Q: The target is bacterial inosine-5'-monophosphate dehydrogenase.

Target sequence: MKQRVPVSQIMSKELITLNPKQSLYEAEKLFKKNNIRHIPVVENLKLLGMLSYSDLLKISYADVDDSDEAEDTSVSTVMYDMFSIPQIMTKAPLTVNTETTIKEVVEILAQQSFHSIPVVDHDEIKGIVTTTDILNYLLEQY

Starting minibinder: MSEREREEARARELEMRFFILKDFFEELIAKGDLTVETYKLMIMVMQKFLRRIKNEAVRREVEEFIELLEELLEEQEREDARRAQ

The two are predicted to dock like this:
């Protein structure tokens, strides 16, 4: 009977989001402050994409000439200034809707390398469901 | 760990960084939202790797990727010129 429980019952509704005009610096601060790996990119309640912290970390690999130089600006700093959230984000992230069952979400997570999935209705973001949300739900069933 | 072993680890890390960053740039390119300025930045970054990497096989990989980026830059410049008409 767990197959009938909609994901909306366990999803996180207190969302940390970004808008597309925010900087990669603001995004990095949110990743670090909240210790999260993915942030929905939202404009006017519409889900535009998903930004991952791992994509930001890859930018740091451009700092080949190390930090001992007399120069003011590292390459990664230039990249943070030049790239925008829409250029970096995943534009068509896999989503589910509020009526998607927990079982269906678990099946997706088991087949993919995802750790979280945005929950949307008509392109409007309603929440995010994480593997932690699933595990907490399962713990409550014992 | 000896000084030589540390230098070899740094060289391997540099090569690893190149391949990870190359894959990342390829993902961005596939999305199709890049500009002339972003292609120029990518080329500059790859030229920095080329100056530091000593392994000849990896250097060839960097050179080939730079050539691809230069072709994409020229294509984007032509596209921008058409839109300005």
């Amino acid at each position: 009977m767990k197959q009938r429980v909609p994901v909306s019952q366990i999803m996180s509704k207190e969302l940390i989001t970004l808008n597309p005009k925010q900087s990669l610096y603001e995004a990095e601060k949110l990743f670090k402050k909240n210790n999260i790996r993915h942030i929905p990119v939202v404009e006017n309640l519409k889900l535009l994409g998903m930004l991952s912290y791992s994509d930001l970390l890859k930018i740091s690999y451009a700092d080949v000439d190390d930090s001992d130089e007399a120069e003011d600006t590292s390459v990664s700093t230039v990249m943070y200034d030049m790239f925008s959230i829409p250029q970096i984000m995943t534009k068509a992230p896999l989503t589910v809707n509020t009526e998607t069952t927990i079982k269906e979400v678990v099946e997706i997570l088991a087949q993919q390398s995802f750790h979280s999935i945005p929950v949307v209705d008509h392109d409007e973001i309603k929440g995010i469901v994480t593997t932690t949300d699933i595990l907490n739900y399962l713990l409550e069933q014992y | 760990m000896s000084e030589r072993e540390r230098e070899e680890a740094r060289a391997r890390e540099l090569e690893m960084r190149f391949f990870i960053l190359k894959d990342f740039f390829e993902e961005l390119i596939a999305k199709g939202d890049l500009t002339v300025e972003t292609y120029k930045l990518m080329i500059m970054v790859m030229q920095k790797f080329l100056r530091r990497i000593k392994n000849e096989a990896v250097r060839r990989e960097v050179e080939e990727f730079i050539e691809l980026l230069e072709e994409l830059l020229e294509e984007q410049e032509r596209e921008d010129a058409r839109r300005a008409q």

A: All structures and outcomes here are computational predictions, not measurements from an assay.

Q: Binder R17, in helix 1, rests on target Y61 and hydrogen-bonds to the backbone of target D63. Does R17W improve binding?

A: No, predicted binding declines sharply. Tryptophan keeps the Y61 contact but loses the hydrogen bond. A rigid, bulky ring may suit this spot less than a flexible polar chain.

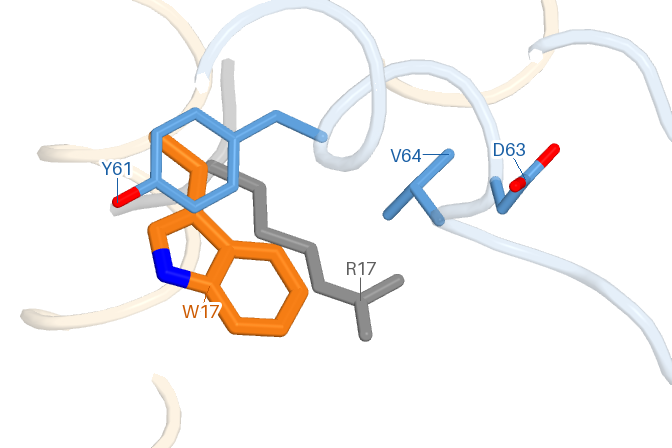
R17W near target Y61, D63 and V64, with the old side chain gray, the new one orange and target residues blue. The close-ups each come from a single predicted structure, whose polar contacts are dashed; a bond that most other predictions lack is treated as absent in the text.

Q: Binder loop residue D33 makes a backbone hydrogen bond to target Q87 and a salt bridge with target K91. After D33T, is binding more or less avid?

A: Apparently neither; predicted binding looks unchanged. The backbone bond survives and the salt bridge goes, suggesting that this charge pair adds little.

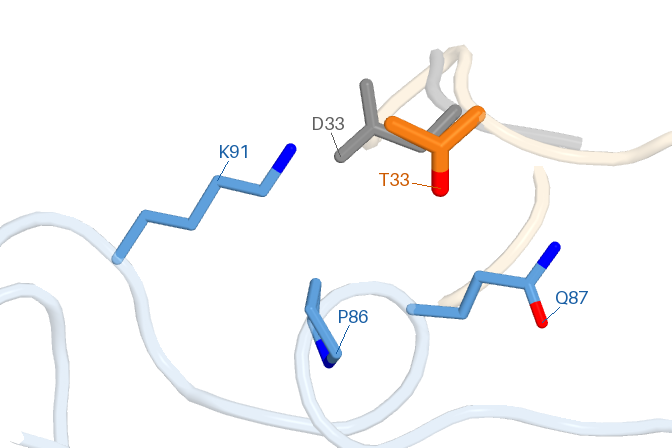
D33T near target P86, Q87 and K91.

Q: Binder L28, in helix 1, lies against target F83 and I88. Does L28Y compromise binding?

A: Yes, severely, in the prediction. Tyrosine keeps F83 and hydrogen-bonds to the target's Q87 backbone, but leaves I88. Binder K31 also loses its bond to I88, so the larger ring probably disturbs a close fit.

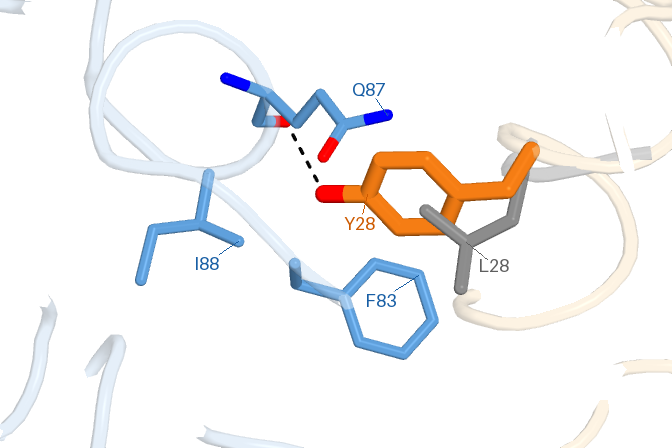
L28Y near target F83, Q87 and I88, with the old binder laid onto the new pose.

Q: Binder R52, in helix 2, touches target V64 and forms a salt bridge with target D65. What does R52K do?

A: It leaves predicted binding about the same. Lysine preserves both interactions, so arginine itself seems unnecessary.

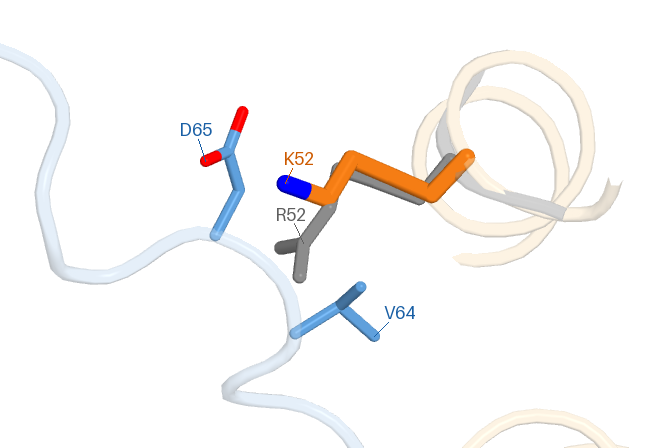
R52K near target V64 and D65.

Q: Binder L21, in helix 1, sits against target A62. Does the L21Y mutant bind better than the parent sequence?

A: No, predicted binding falls steeply. The mutant cannot be placed reliably on the target, so its contacts are unknown. Tyrosine may fit poorly in a space that suits leucine.

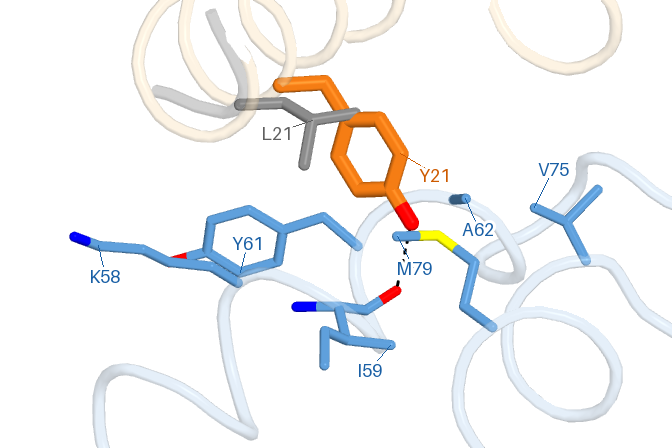
L21Y with target K58, I59, Y61, A62, V75 and M79.

Q: Binder F49, in helix 2, leans on target V64. Does F49Y make binding more or less avid?

A: More avid, the prediction suggests, and this mutant becomes the parent sequence. The ring stays on V64 and hydrogen-bonds to the target's Y61 backbone, while binder L21 also reaches Y61. The added hydroxyl probably anchors the ring, outweighing the loss of hydrogen bonds from binder R17 and D33.

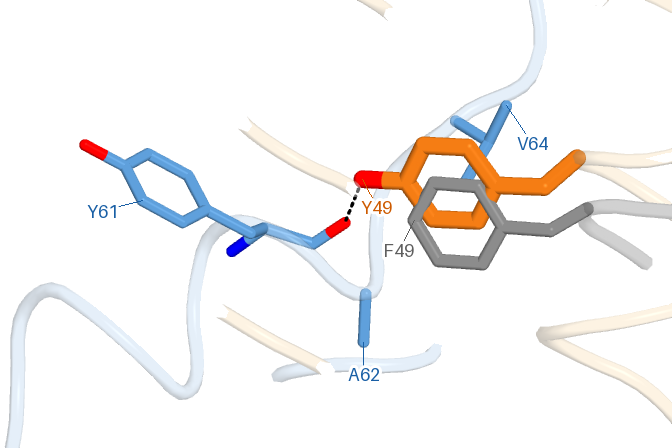
F49Y near target Y61, A62 and V64.

Q: Binder L21 now touches both Y61 and A62 of the target. Does L21S weaken binding relative to the new parent sequence?

A: Yes, the predicted loss is large, and again no dependable pose emerges. With both a larger and a smaller residue faring poorly, leucine's size and nonpolar character probably matter.

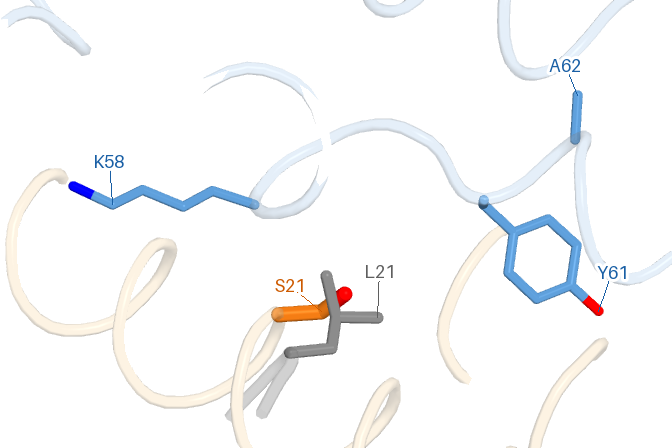
L21S with target K58, Y61 and A62.

Q: In this parent sequence, binder R52 only grazes target V64, D65 and D66. What does R52K do in this setting?

A: It leaves computed binding essentially unchanged. Lysine settles against V64 without a salt bridge, and the position seems to accept either long, positive side chain.

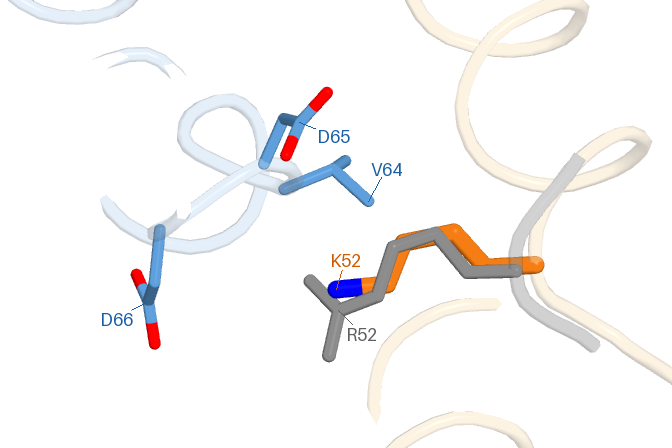
R52K near target V64, D65 and D66.

Q: Binder loop residue L34 brushes target F83 and Q87. Does L34V improve binding?

A: No, predicted binding is on a par. Valine makes no lasting contact with the target, so leucine's light touch probably contributes little.

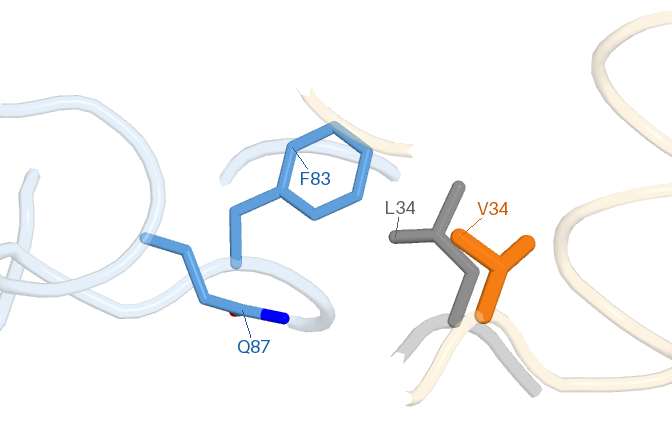
L34V near target F83 and Q87.

Q: Binder F25, in helix 1, presses against target M79. After F25V, is binding more or less avid?

A: Much less avid, as modelled. Valine has no stable target contact and the pose shifts, with binder L21 moving from target Y61 and A62 to I59 and M79. The large ring likely fills space that keeps the helix in position.

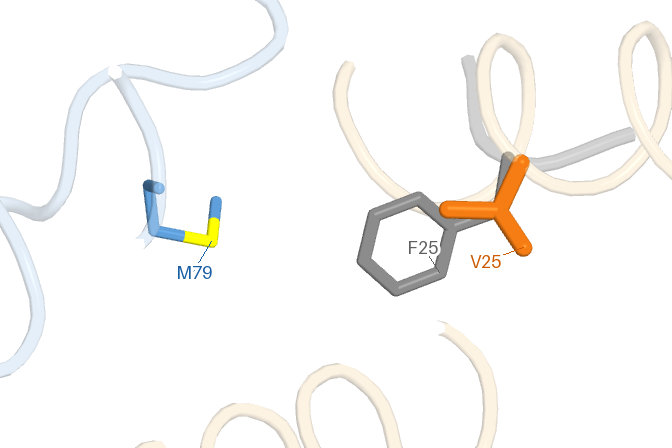
F25V near target M79.

Q: Binder L41, in helix 2, nestles among target V75, M79 and M82. Does L41F compromise binding?

A: Yes, predicted binding is weaker. Phenylalanine keeps those partners and adds target V78, but binder M44 loses target V75. The ring may fit this nonpolar patch less well than leucine, despite touching more of it.

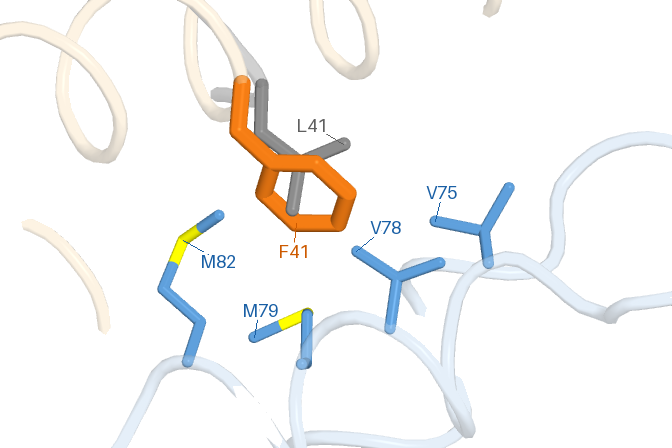
L41F near target V75, V78, M79 and M82.

Q: Binder Y49 contacts target V64 and hydrogen-bonds to the target's Y61 backbone. What is the effect of Y49D?

A: It greatly impairs predicted binding. Aspartate hardly reaches V64, and the hydrogen bond disappears. Polarity alone seems insufficient: the ring probably supplies both nonpolar contact and the reach for the hydroxyl.

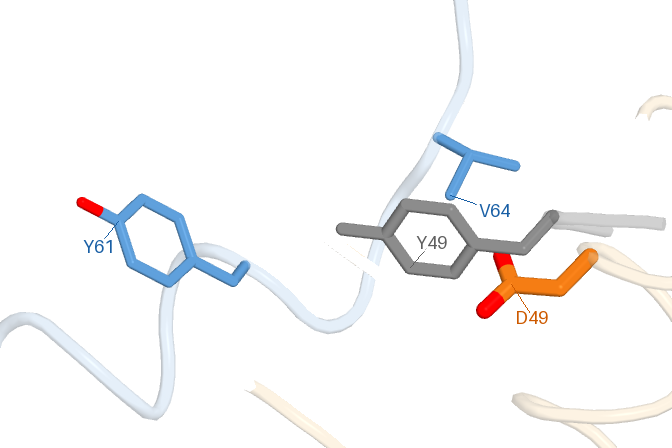
Y49D near target Y61 and V64.

Q: Binder L34 has only glancing contact with target F83 and Q87. Is the L34Y mutant an improvement on the parent sequence?

A: No, predicted binding stays level. Tyrosine does rest on F83, but since neither shrinking nor enlarging this residue matters, it is probably peripheral.

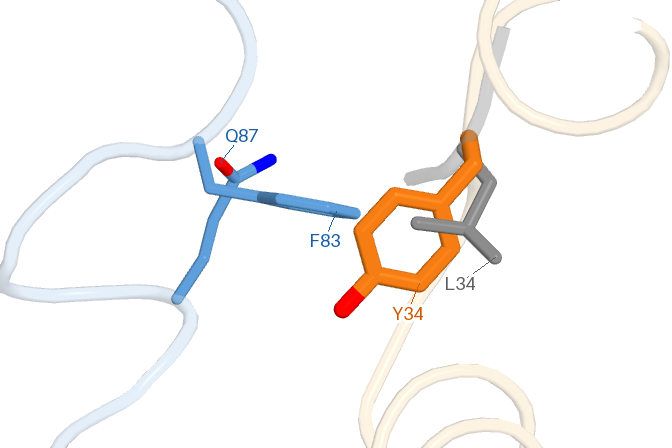
L34Y near target F83 and Q87.

Q: Binder I20, in helix 1, lies across target K58 and Y61. With I20F, is binding more or less avid?

A: Less avid, by prediction. Phenylalanine keeps Y61 but loses K58, and binder M44 comes away from target V75. Branched isoleucine may fit better between the lysine's hydrocarbon stem and the tyrosine ring.

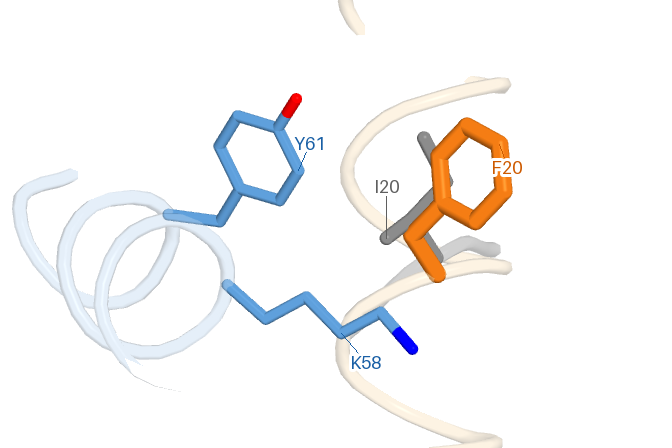
I20F near target K58 and Y61.

Q: Binder L41 meets target V75, M79 and M82. Does L41D harm binding?

A: Yes, the computed drop is large. Of those partners, aspartate retains only M82. Placing a charge against nonpolar side chains is probably costly, and polar contacts gained elsewhere do not compensate.

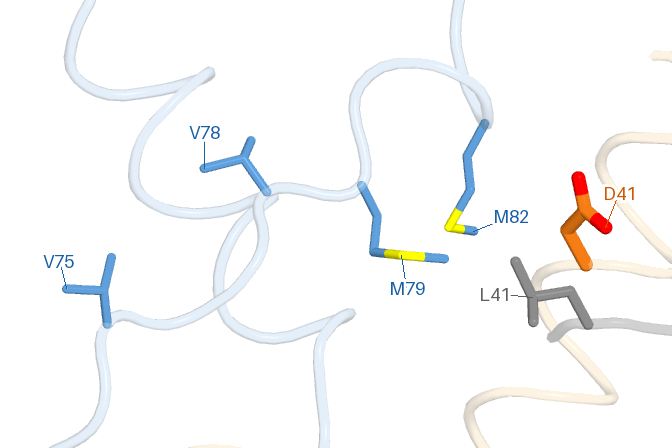
L41D near target V75, V78, M79 and M82.

Q: Binder T38, in helix 2, touches target F83. How does T38Q affect binding?

A: It enhances predicted binding, and the edit joins F49Y in the parent sequence. Glutamine lies against target M82 and F83 and hydrogen-bonds to the M82 backbone and to Q87. Binder M42 gains target F83, and binder D33 regains its bond to Q87. The longer side chain likely brings its amide to partners beyond threonine's reach.

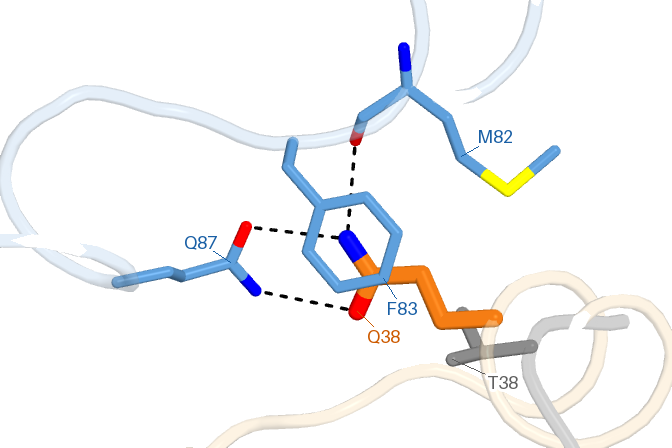
T38Q near target M82, F83 and Q87.

Q: Binder L21 sits on target Y61 and A62. Does L21E improve on this parent sequence?

A: No, predicted binding declines markedly. Glutamate keeps Y61 and trades its packing against A62 for a hydrogen bond to that residue's backbone. Burying a charge probably costs more than the bond returns, consistent with a site that prefers leucine to tyrosine and serine as well.

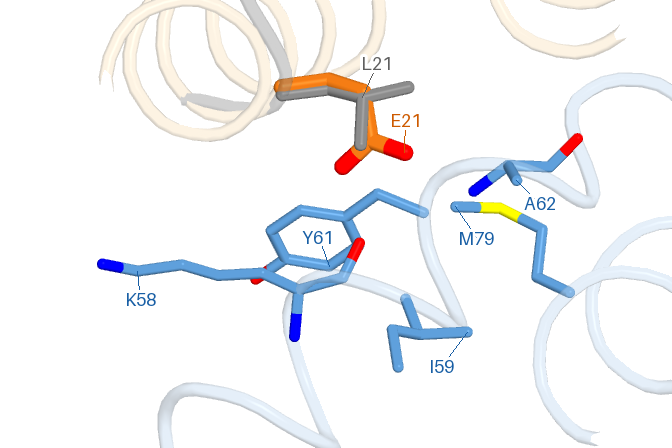
L21E with target K58, I59, Y61, A62 and M79.

Q: Which design comes out best overall?

A: The one carrying F49Y and T38Q. It is predicted to bind far better than the starting design, with a confidently modelled interface.

Final sequence: MSEREREEARARELEMRFFILKDFFEELIAKGDLTVEQYKLMIMVMQKYLRRIKNEAVRREVEEFIELLEELLEEQEREDARRAQ

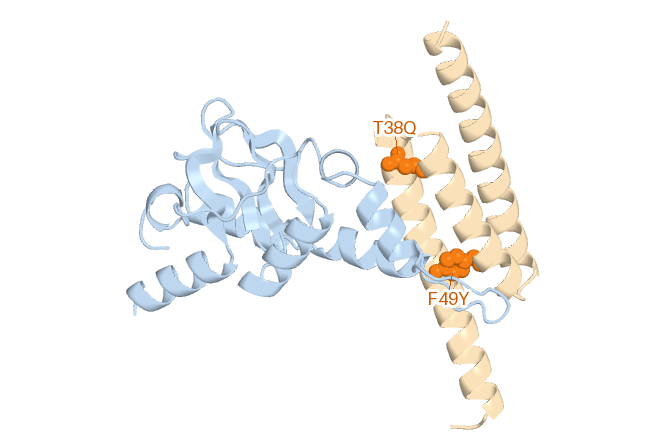
The final complex, with the target pale blue, the binder pale orange and the side chains that differ from the start as orange spheres.

Q: What does this target want from a binder?

A: The predictions favor a closely fitted nonpolar core. On binder helix 1, that means branched I20 and L21 against target K58, Y61 and A62, a large ring at F25 against target M79, and L28 against target F83 and I88. Binder F24 also lies in this core, though no edit tests it. Helix 2 supplies L41 to target V75, V78, M79 and M82.

Around the core, they favor neutral side chains that both pack and hydrogen-bond to the target backbone: binder Y49 at target V64 and Y61, and binder Q38 at target M82, F83 and Q87. Arginine is preferred to tryptophan at binder position 17, although its D63 bond is absent from the final design and may not be the reason. Binder positions 33, 34 and 52 tolerate the edits tried.

The predictions argue against aromatic rings at binder positions 20, 21, 28 and 41, small residues at 21 and 25, and negative charges at 21, 41 and 49. A new hydrogen bond appears to help only when the surrounding nonpolar fit is preserved.